Interviewer: What is the target, and where does the binder sit?

Designer: The target is TsaE from Bacteriovoracales, a protein involved in making the tRNA modification threonylcarbamoyladenosine. The site spans a helical stretch and neighbouring loops and strands, with many acidic side chains. All structures and binding effects here are computed rather than measured, so they may be mistaken.

Interviewer: The target sequence is: MSEKLIREWKKVFAADLAYVAHEMKDAVNPKALILLDGPMGAGKTTFAKTFISDDETFSPSYAVLSETNTVLHADFYRLKNSDEIYHLELPLYLEDKNYFLVEWGKAYLKTILKELPEEFDVYALEIEVNSQAQKEDDDKSSFSRNFTLKKLEEY

The starting design, an 85-residue minibinder with three helices, is: KTPRAIARSAAERFRIYYPIFRDHYRQFKRSGGRERLEWAARAIRAEKAIRRAAERDRSFYTEEDEEAVRIAERLRREIIREVSQ

In silico complex, binder last:
Amino acid sequence: MSEKLIREWKKVFAADLAYVAHEMKDAVNPKALILLDGPMGAGKTTFAKTFISDDETFSPSYAVLSETNTVLHADFYRLKNSDEIYHLELPLYLEDKNYFLVEWGKAYLKTILKELPEEFDVYALEIEVNSQAQKEDDDKSSFSRNFTLKKLEEY
Amino acid sequence: KTPRAIARSAAERFRIYYPIFRDHYRQFKRSGGRERLEWAARAIRAEKAIRRAAERDRSFYTEEDEEAVRIAERLRREIIREVSQ
């Protein structure tokens, strides 16, 4: 797999997420699939919601999906296997979207690519928590993150 | 392979969308109540996807494909009419 580094953001706090989302929209070429990659609690969902915060969100027919007029958001954490993805009818949702944000999608990338309209470029946003987490406190919101945006050029 | 080489072209998407539309339309015609409205919404979305794919690139469409686009649009209008009373 071949990837091209596009942009990095270091020492990102919650207050910085709107800035990062804005810059990311400038850094990608829509139409864009953006895989949100990082451990549990890294901030993937919070970032996704920030990315679409100016758009009216509505629920599609499937619980794992939510959409605006321009964004489809998926969270595949609870999927049991890649075959479940085919039942979501992703190409039908994606035909009129500019962005596809997917949490927990890395393991399903091959299947996602087969369902993806060819106009979409593919990116990964890697979110890394900056600290030695100790077992004293469940809230990691105070820790900074590093965000790394890469474009997938070969699979 | 590049992601684009794995992904679906507009023509490939049309060939997938039209059978899906026809299935959802058939389910709509067979259903009542809330289920019928859910199938109507699915069929309407499938027809919208057909239109978007055709707008993107129809350079490889056959005459049969062009007719299918027109049929899907006509049936979408019928669905909307029927659910609106």
């Amino acid at each position: 797999m071949s990837e091209k580094l596009i942009r990095e953001w270091k020492k990102v706090f919650a207050a910085d997420l709107a800035y990062v989302a804005h810059e990311m929209k400038d850094a990608v070429n829509p139409k864009a699939l953006i895989l949100l990659d990082g451990p549990m609690g890294a901030g993937k969902t919070t970032f996704a919601k920030t990315f679409i915060s100016d758009d009216e969100t509505f629920s599609p027919s499937y619980a794992v999906l939510s959409e605006t007029n321009t964004v489809l958001h998926a969270d595949f954490y609870r999927l049991k296997n890649s075959d479940e993805i085919y039942h979501l009818e992703l190409p039908l949702y994606l035909e009129d979207k500019n962005y596809f944000l997917v949490e927990w999608g890395k393991a399903y990338l091959k299947t996602i690519l087969k369902e993806l309209p060819e106009e979409f470029d593919v990116y990964a946003l890697e979110i890394e928590v900056n600290s030695q987490a100790q077992k004293e406190d469940d809230d990691k919101s105070s820790f900074s993150r590093n965000f790394t945006l890469k474009k997938l050029e070969e699979y | 392979k590049t992601p684009r080489a794995i992904a679906r072209s507009a023509a490939e998407r049309f060939r997938i969308y039209y059978p899906i539309f026809r299935d959802h339309y058939r389910q709509f015609k067979r259903s009542g109540g809330r289920e019928r409205l859910e199938w109507a919404a699915r069929a309407i979305r499938a027809e919208k996807a057909i239109r978007r794919a055709a707008e993107r690139d129809r350079s490889f469409y056959t005459e049969e494909d062009e007719e299918a686009v027109r049929i899907a649009e006509r049936l979408r209008r019928e669905i909307i009419r029927e659910v609106s009373q």

Each mutant is built on and compared with the template, meaning the best design so far. What does A7Y+R56E do?

Designer: Predicted binding is much weaker. In the template, binder A7 in helix 1 rests against target E118, and binder R56 in helix 2 forms a salt bridge with target E119. The mutant cannot be placed reliably. Tyrosine may crowd the target loop and glutamate may repel it, but the effects cannot be separated.

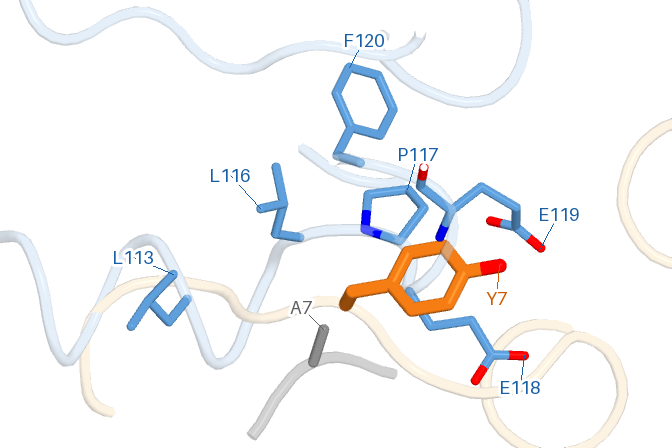
A7Y near target L116, P117, E118 and E119, with the old side chain gray, the new one orange and target residues blue. Dashes in these pictures mark polar contacts in a single prediction; the text goes by what most predictions agree on, which may be fewer bonds.

Interviewer: What about R42I?

Designer: It greatly weakens predicted binding. Binder R42 in helix 2 has no consistent target partner in the template, and the mutant's position is uncertain, so contacts do not explain the loss.

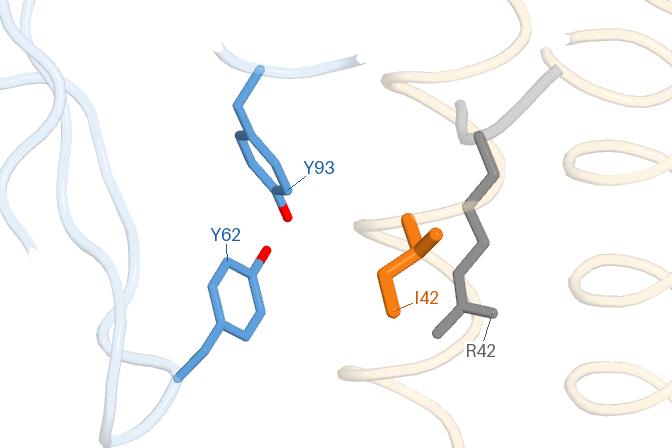
R42I with target Y62 and Y93.

Interviewer: And R56S?

Designer: Predicted binding is weaker. Binder R56 lies near the like charge of target K31 but pairs with target E119. No dependable pose emerges with serine, which is short and neutral. The arginine's attraction to the acidic surface probably outweighs that repulsion.

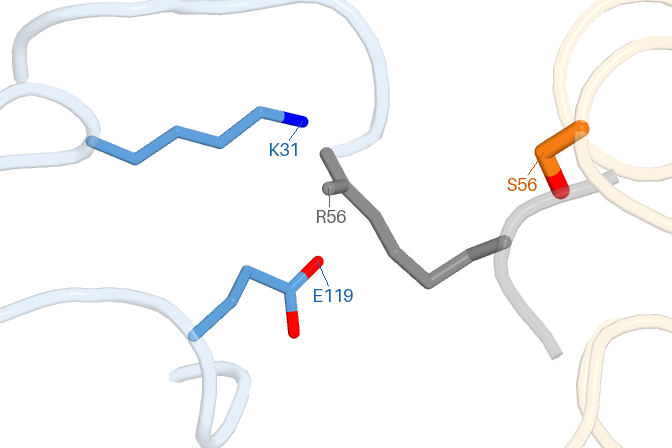
R56S with target K31 and E119.

Interviewer: How does P3A fare?

Designer: Predicted binding is about the same, so the template stays. Binder P3, at the start of helix 1, lies against target V122 and L152, whereas alanine only grazes target Y155. Binder K1 and I6 also lose their contacts with target Y155, suggesting that these interactions are dispensable.

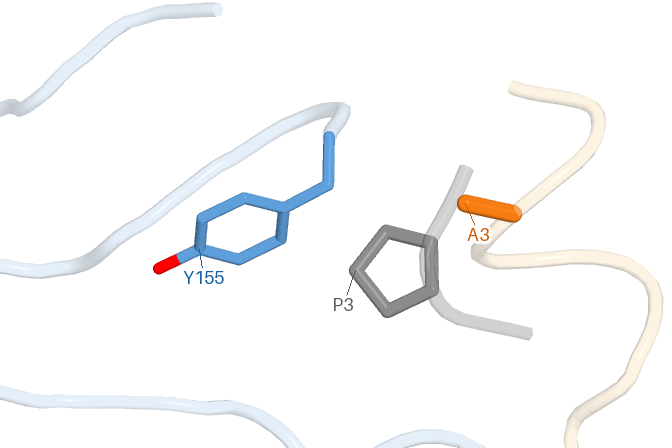
P3A with target Y155.

Interviewer: What happens with K1M+P3A+I20K?

Designer: Binding is predicted to be far weaker. In the template, binder K1 makes a backbone hydrogen bond with target Y155, and binder I20 in helix 1 brushes target L92. The mutant has no clear placement. Since P3A alone is tolerated, suspicion falls on the other swaps, perhaps the new charge beside that leucine.

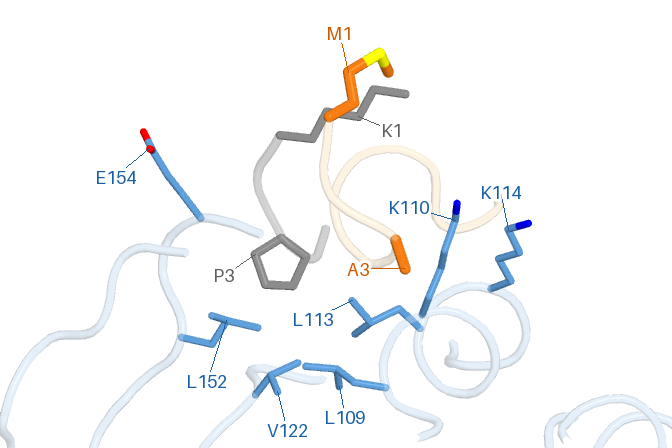
P3A and K1M with target residues including L113, K114, V122 and L152.

Interviewer: And Y17E+R45V+A49W?

Designer: This mutant has weaker predicted binding. Binder Y17 in helix 1 covers target P91, L92 and E95, hydrogen bonding to the proline's backbone and the glutamate. From helix 2, binder R45 pairs with target E67 and leans on target L92 and Y93, while binder A49 fits against target L92 and E95. The new contacts are uncertain, but a lost ring, a lost salt bridge or tryptophan's bulk could each contribute.

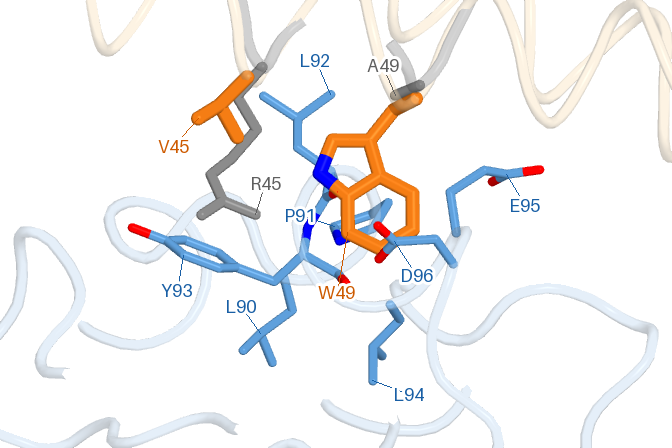
R45V and A49W with target L90 through D96.

Interviewer: What does I6L+Y17D+R56N give?

Designer: Much weaker predicted binding. Binder I6 in helix 1 touches target L113, K114 and Y155 in the template, but the mutant's arrangement is unresolved. Aspartate may replace the tyrosine's packing with repulsion from target E95, and asparagine cannot keep the salt bridge to target E119.

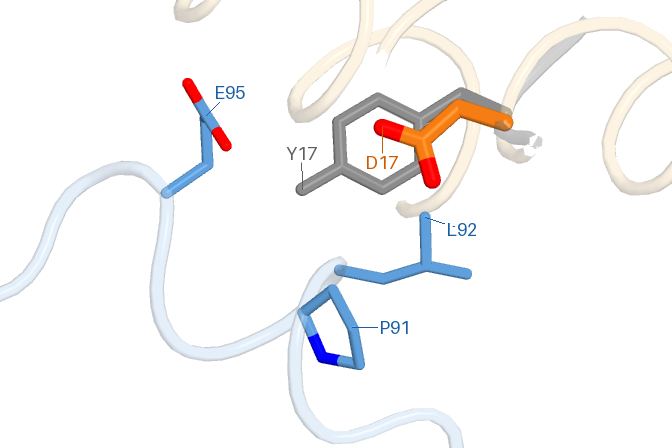
Y17D with target P91, L92 and E95.

Interviewer: And P3A+I6L?

Designer: Predicted binding is stronger, and this becomes the template. Binder A3 has no lasting contact, and binder L6 keeps only target K114. Binder R56 gains a salt bridge to target E95 and a hydrogen bond to its backbone. Meanwhile, binder K1 releases target Y155, and binder R4 loses its packing against target E118 and its bridge to target D121. Because P3A alone is neutral, the gain points to I6L in this pairing, perhaps through a change in how the binder sits.

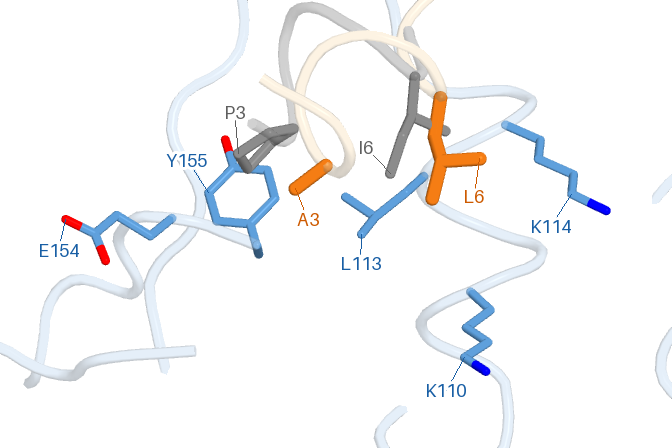
P3A+I6L with target K110, L113, K114, E154 and Y155.

Interviewer: How about Y61M?

Designer: Predicted binding weakens sharply. Binder Y61 sits in a loop without any regular target contact, and the mutant yields no trustworthy pose. An effect on the binder's own shape is possible, but the contacts offer no answer.

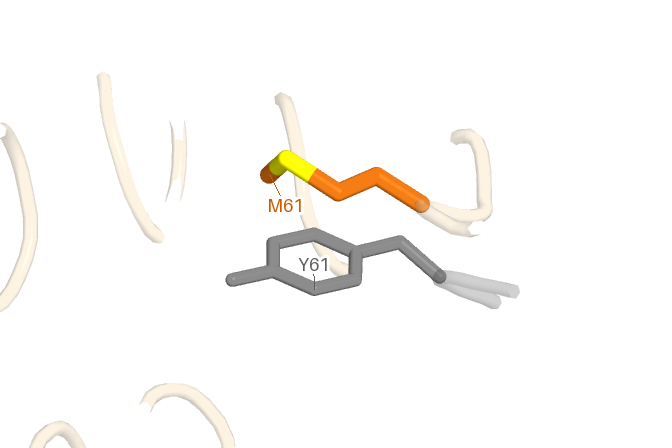
Y61M, with no target residue close enough to draw.

Interviewer: And F14M?

Designer: On this template, predicted binding is far weaker. Binder F14 in helix 1 has no stable contact with the target, and the mutant's placement is unclear, leaving the cause open.

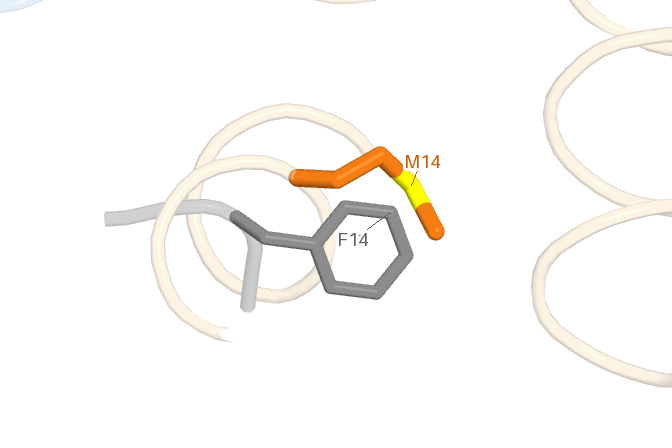
F14M, with no target residue near enough to show.

Interviewer: What comes of D57G+Y61M+V83I?

Designer: Predicted binding is much stronger, and all three swaps enter the template. These positions, in helix 2, a loop and helix 3, make no persistent target contact before or after. Yet the pose shifts: binder K1 and L6 now pack against target E118, binder L6 also meets target E119, and binder R8 loses a backbone hydrogen bond to target E118. Glycine might ease the turn out of helix 2, though no single swap can take credit. Y61M is unfavorable alone, so its context appears to matter.

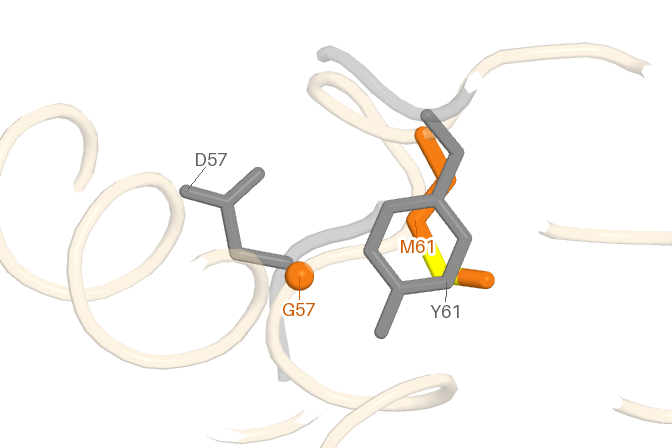
D57G and Y61M, with no target residue within drawing range.

Interviewer: What does Y17M do?

Designer: It makes predicted binding much weaker. Binder Y17 both packs across target P91, L92 and E95 and hydrogen bonds there. Methionine is hydrophobic but lacks the ring and hydroxyl, which may be why the mutant finds no convincing pose.

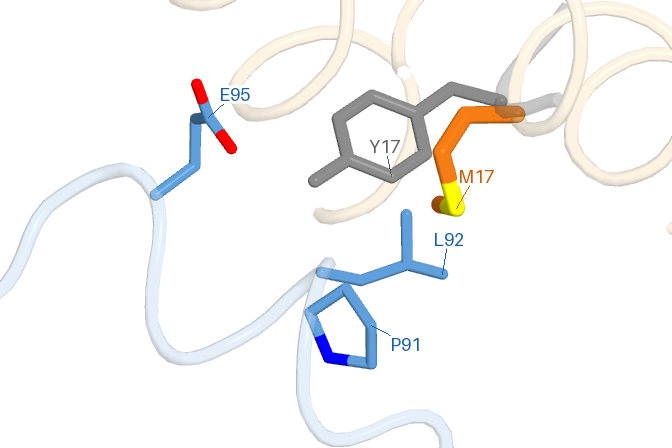
Y17M with target P91, L92 and E95.

Interviewer: And L6A+A49Y+R56Y?

Designer: Far weaker binding is predicted. With no reliable pose, the reasons are guesses. Alanine may lose binder L6's packing against target E118 and E119, binder Y49 may crowd target L92 and E95, and binder Y56 cannot form a salt bridge with target E95.

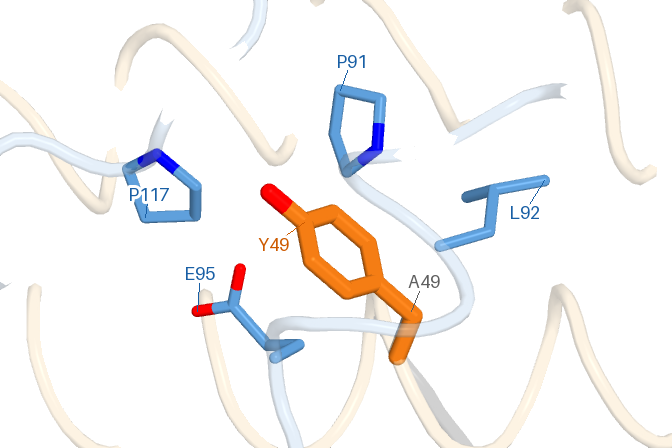
A49Y with target P91, L92, E95 and P117.

Interviewer: What about F14M on the current template?

Designer: Here predicted binding is stronger, and the swap is kept. Neither side chain steadily touches the target, so contacts do not account for the reversal. Methionine may suit the binder's internal packing once D57G+Y61M+V83I is present.

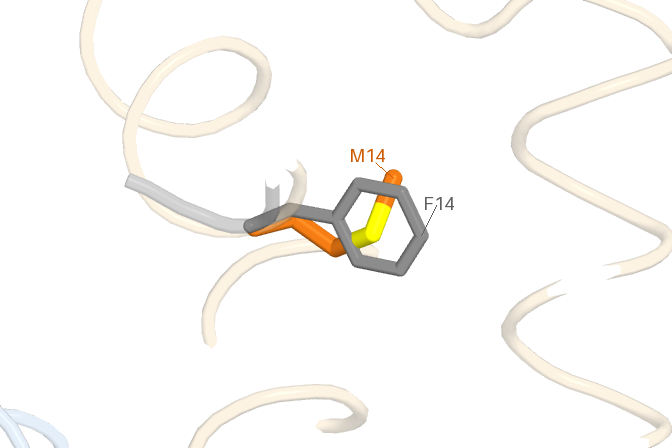
F14M, with no target residue close enough to appear.

Interviewer: And K1R?

Designer: Predicted binding is essentially unchanged, and the template keeps lysine. Both side chains pair with target D121, and both residues pack against target E118 and hydrogen bond to its backbone. Arginine loses a hydrogen bond to the backbone of target F120, apparently at little cost.

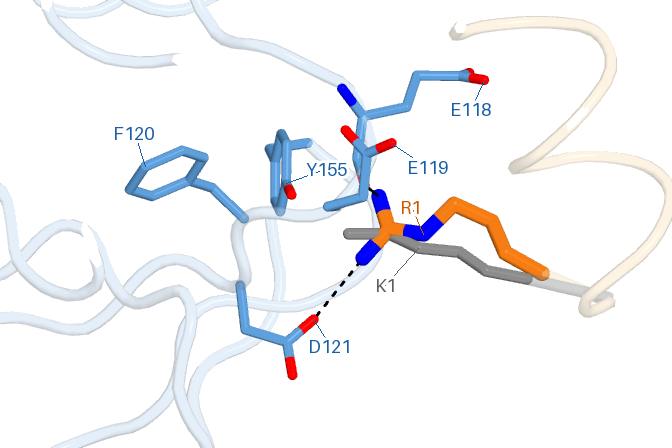
K1R with target E118, E119, F120, D121 and Y155.

Interviewer: How does L6K+R45W+R56Y compare?

Designer: Its predicted binding is much weaker. The binder adopts a different pose, with its W45 against target A18, Y19 and H22, whereas its R45 engages target E67, L92 and Y93 in the template. Binder K6 and Y56 have no regular partners. Losing the arginines' salt bridges and the leucine's packing plausibly makes the original site less attractive.

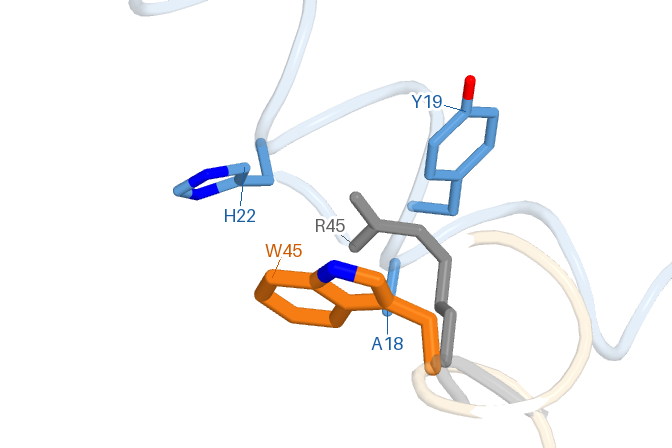
R45W with target A18, Y19 and H22.

Interviewer: And K1R+L6F+A53E?

Designer: Predicted binding becomes far weaker. In the template, binder L6 meets target E118 and E119, and binder A53 in helix 2 sits against target E95. The new contacts are unresolved. As K1R alone is tolerated, the bulkier phenylalanine or a glutamate facing another glutamate is the likelier cause.

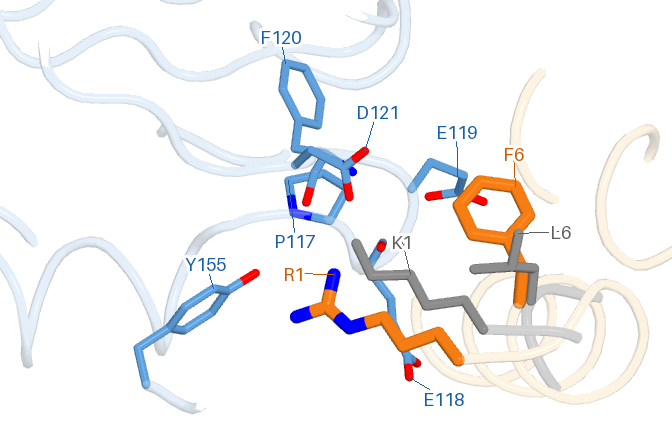
K1R and L6F with target P117 through D121 and Y155.

Interviewer: What happens with L6K+R45Y?

Designer: The pair greatly weakens predicted binding. No clear pose emerges. Lysine might seem suited to target E118 and E119, but it may pack less well than leucine, and tyrosine gives up the salt bridge to target E67. Neither swap is isolated.

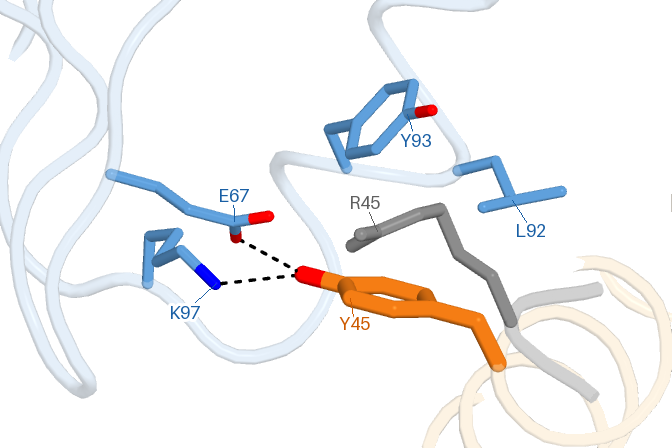
R45Y with target E67, L92, Y93 and K97.

Interviewer: And L6K+Y17V+A53K?

Designer: Predicted binding is much weaker. The mutant cannot be positioned with confidence. Valine lacks the ring and hydroxyl that binder Y17 presents to target P91, L92 and E95, echoing Y17M. The lysines may also disturb the packing supplied by binder L6 and A53, despite their complementary charge.

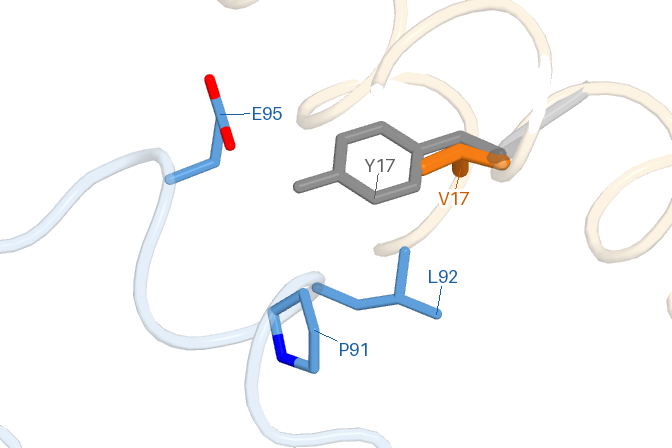
Y17V with target P91, L92 and E95.

Interviewer: Which design ranks best overall?

Designer: The one carrying P3A+I6L+F14M+D57G+Y61M+V83I. Its predicted binding is much stronger than the starting design's, and its interface is modelled with confidence.

Its sequence is: KTARALARSAAERMRIYYPIFRDHYRQFKRSGGRERLEWAARAIRAEKAIRRAAERGRSFMTEEDEEAVRIAERLRREIIREISQ

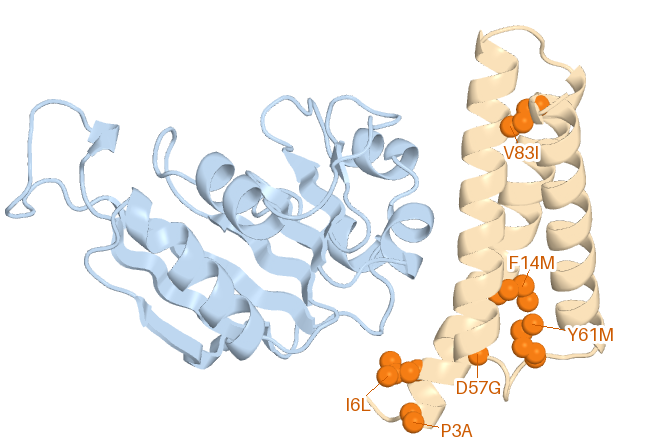
The whole final complex, with the target pale blue, the binder pale orange and side chains that differ from the start as orange spheres.

Interviewer: What does this target want from a binder?

Designer: The predictions favor a tyrosine at binder position 17, lying across target P91, L92 and E95, with positive side chains around it. In the best design, binder R13 pairs with target E95 and E119, binder R42 with target E89, binder R45 with target E67, binder K48 and R52 with target D96, and binder R56 with target E95. Single swaps support keeping binder Y17, R42 and R56, while the case for the rest comes from contacts or combined swaps.

They also favor leucine at binder position 6 against target E118 and E119, lysine or arginine at binder position 1 for target D121, and small side chains at binder positions 49 and 53. They disfavor mutants that remove the tyrosine or those arginines, or put acidic or bulky residues against target L92 and E95. Binder positions without direct contacts, such as 14 and 61, also affect predicted binding and are best judged in the sequence that carries them.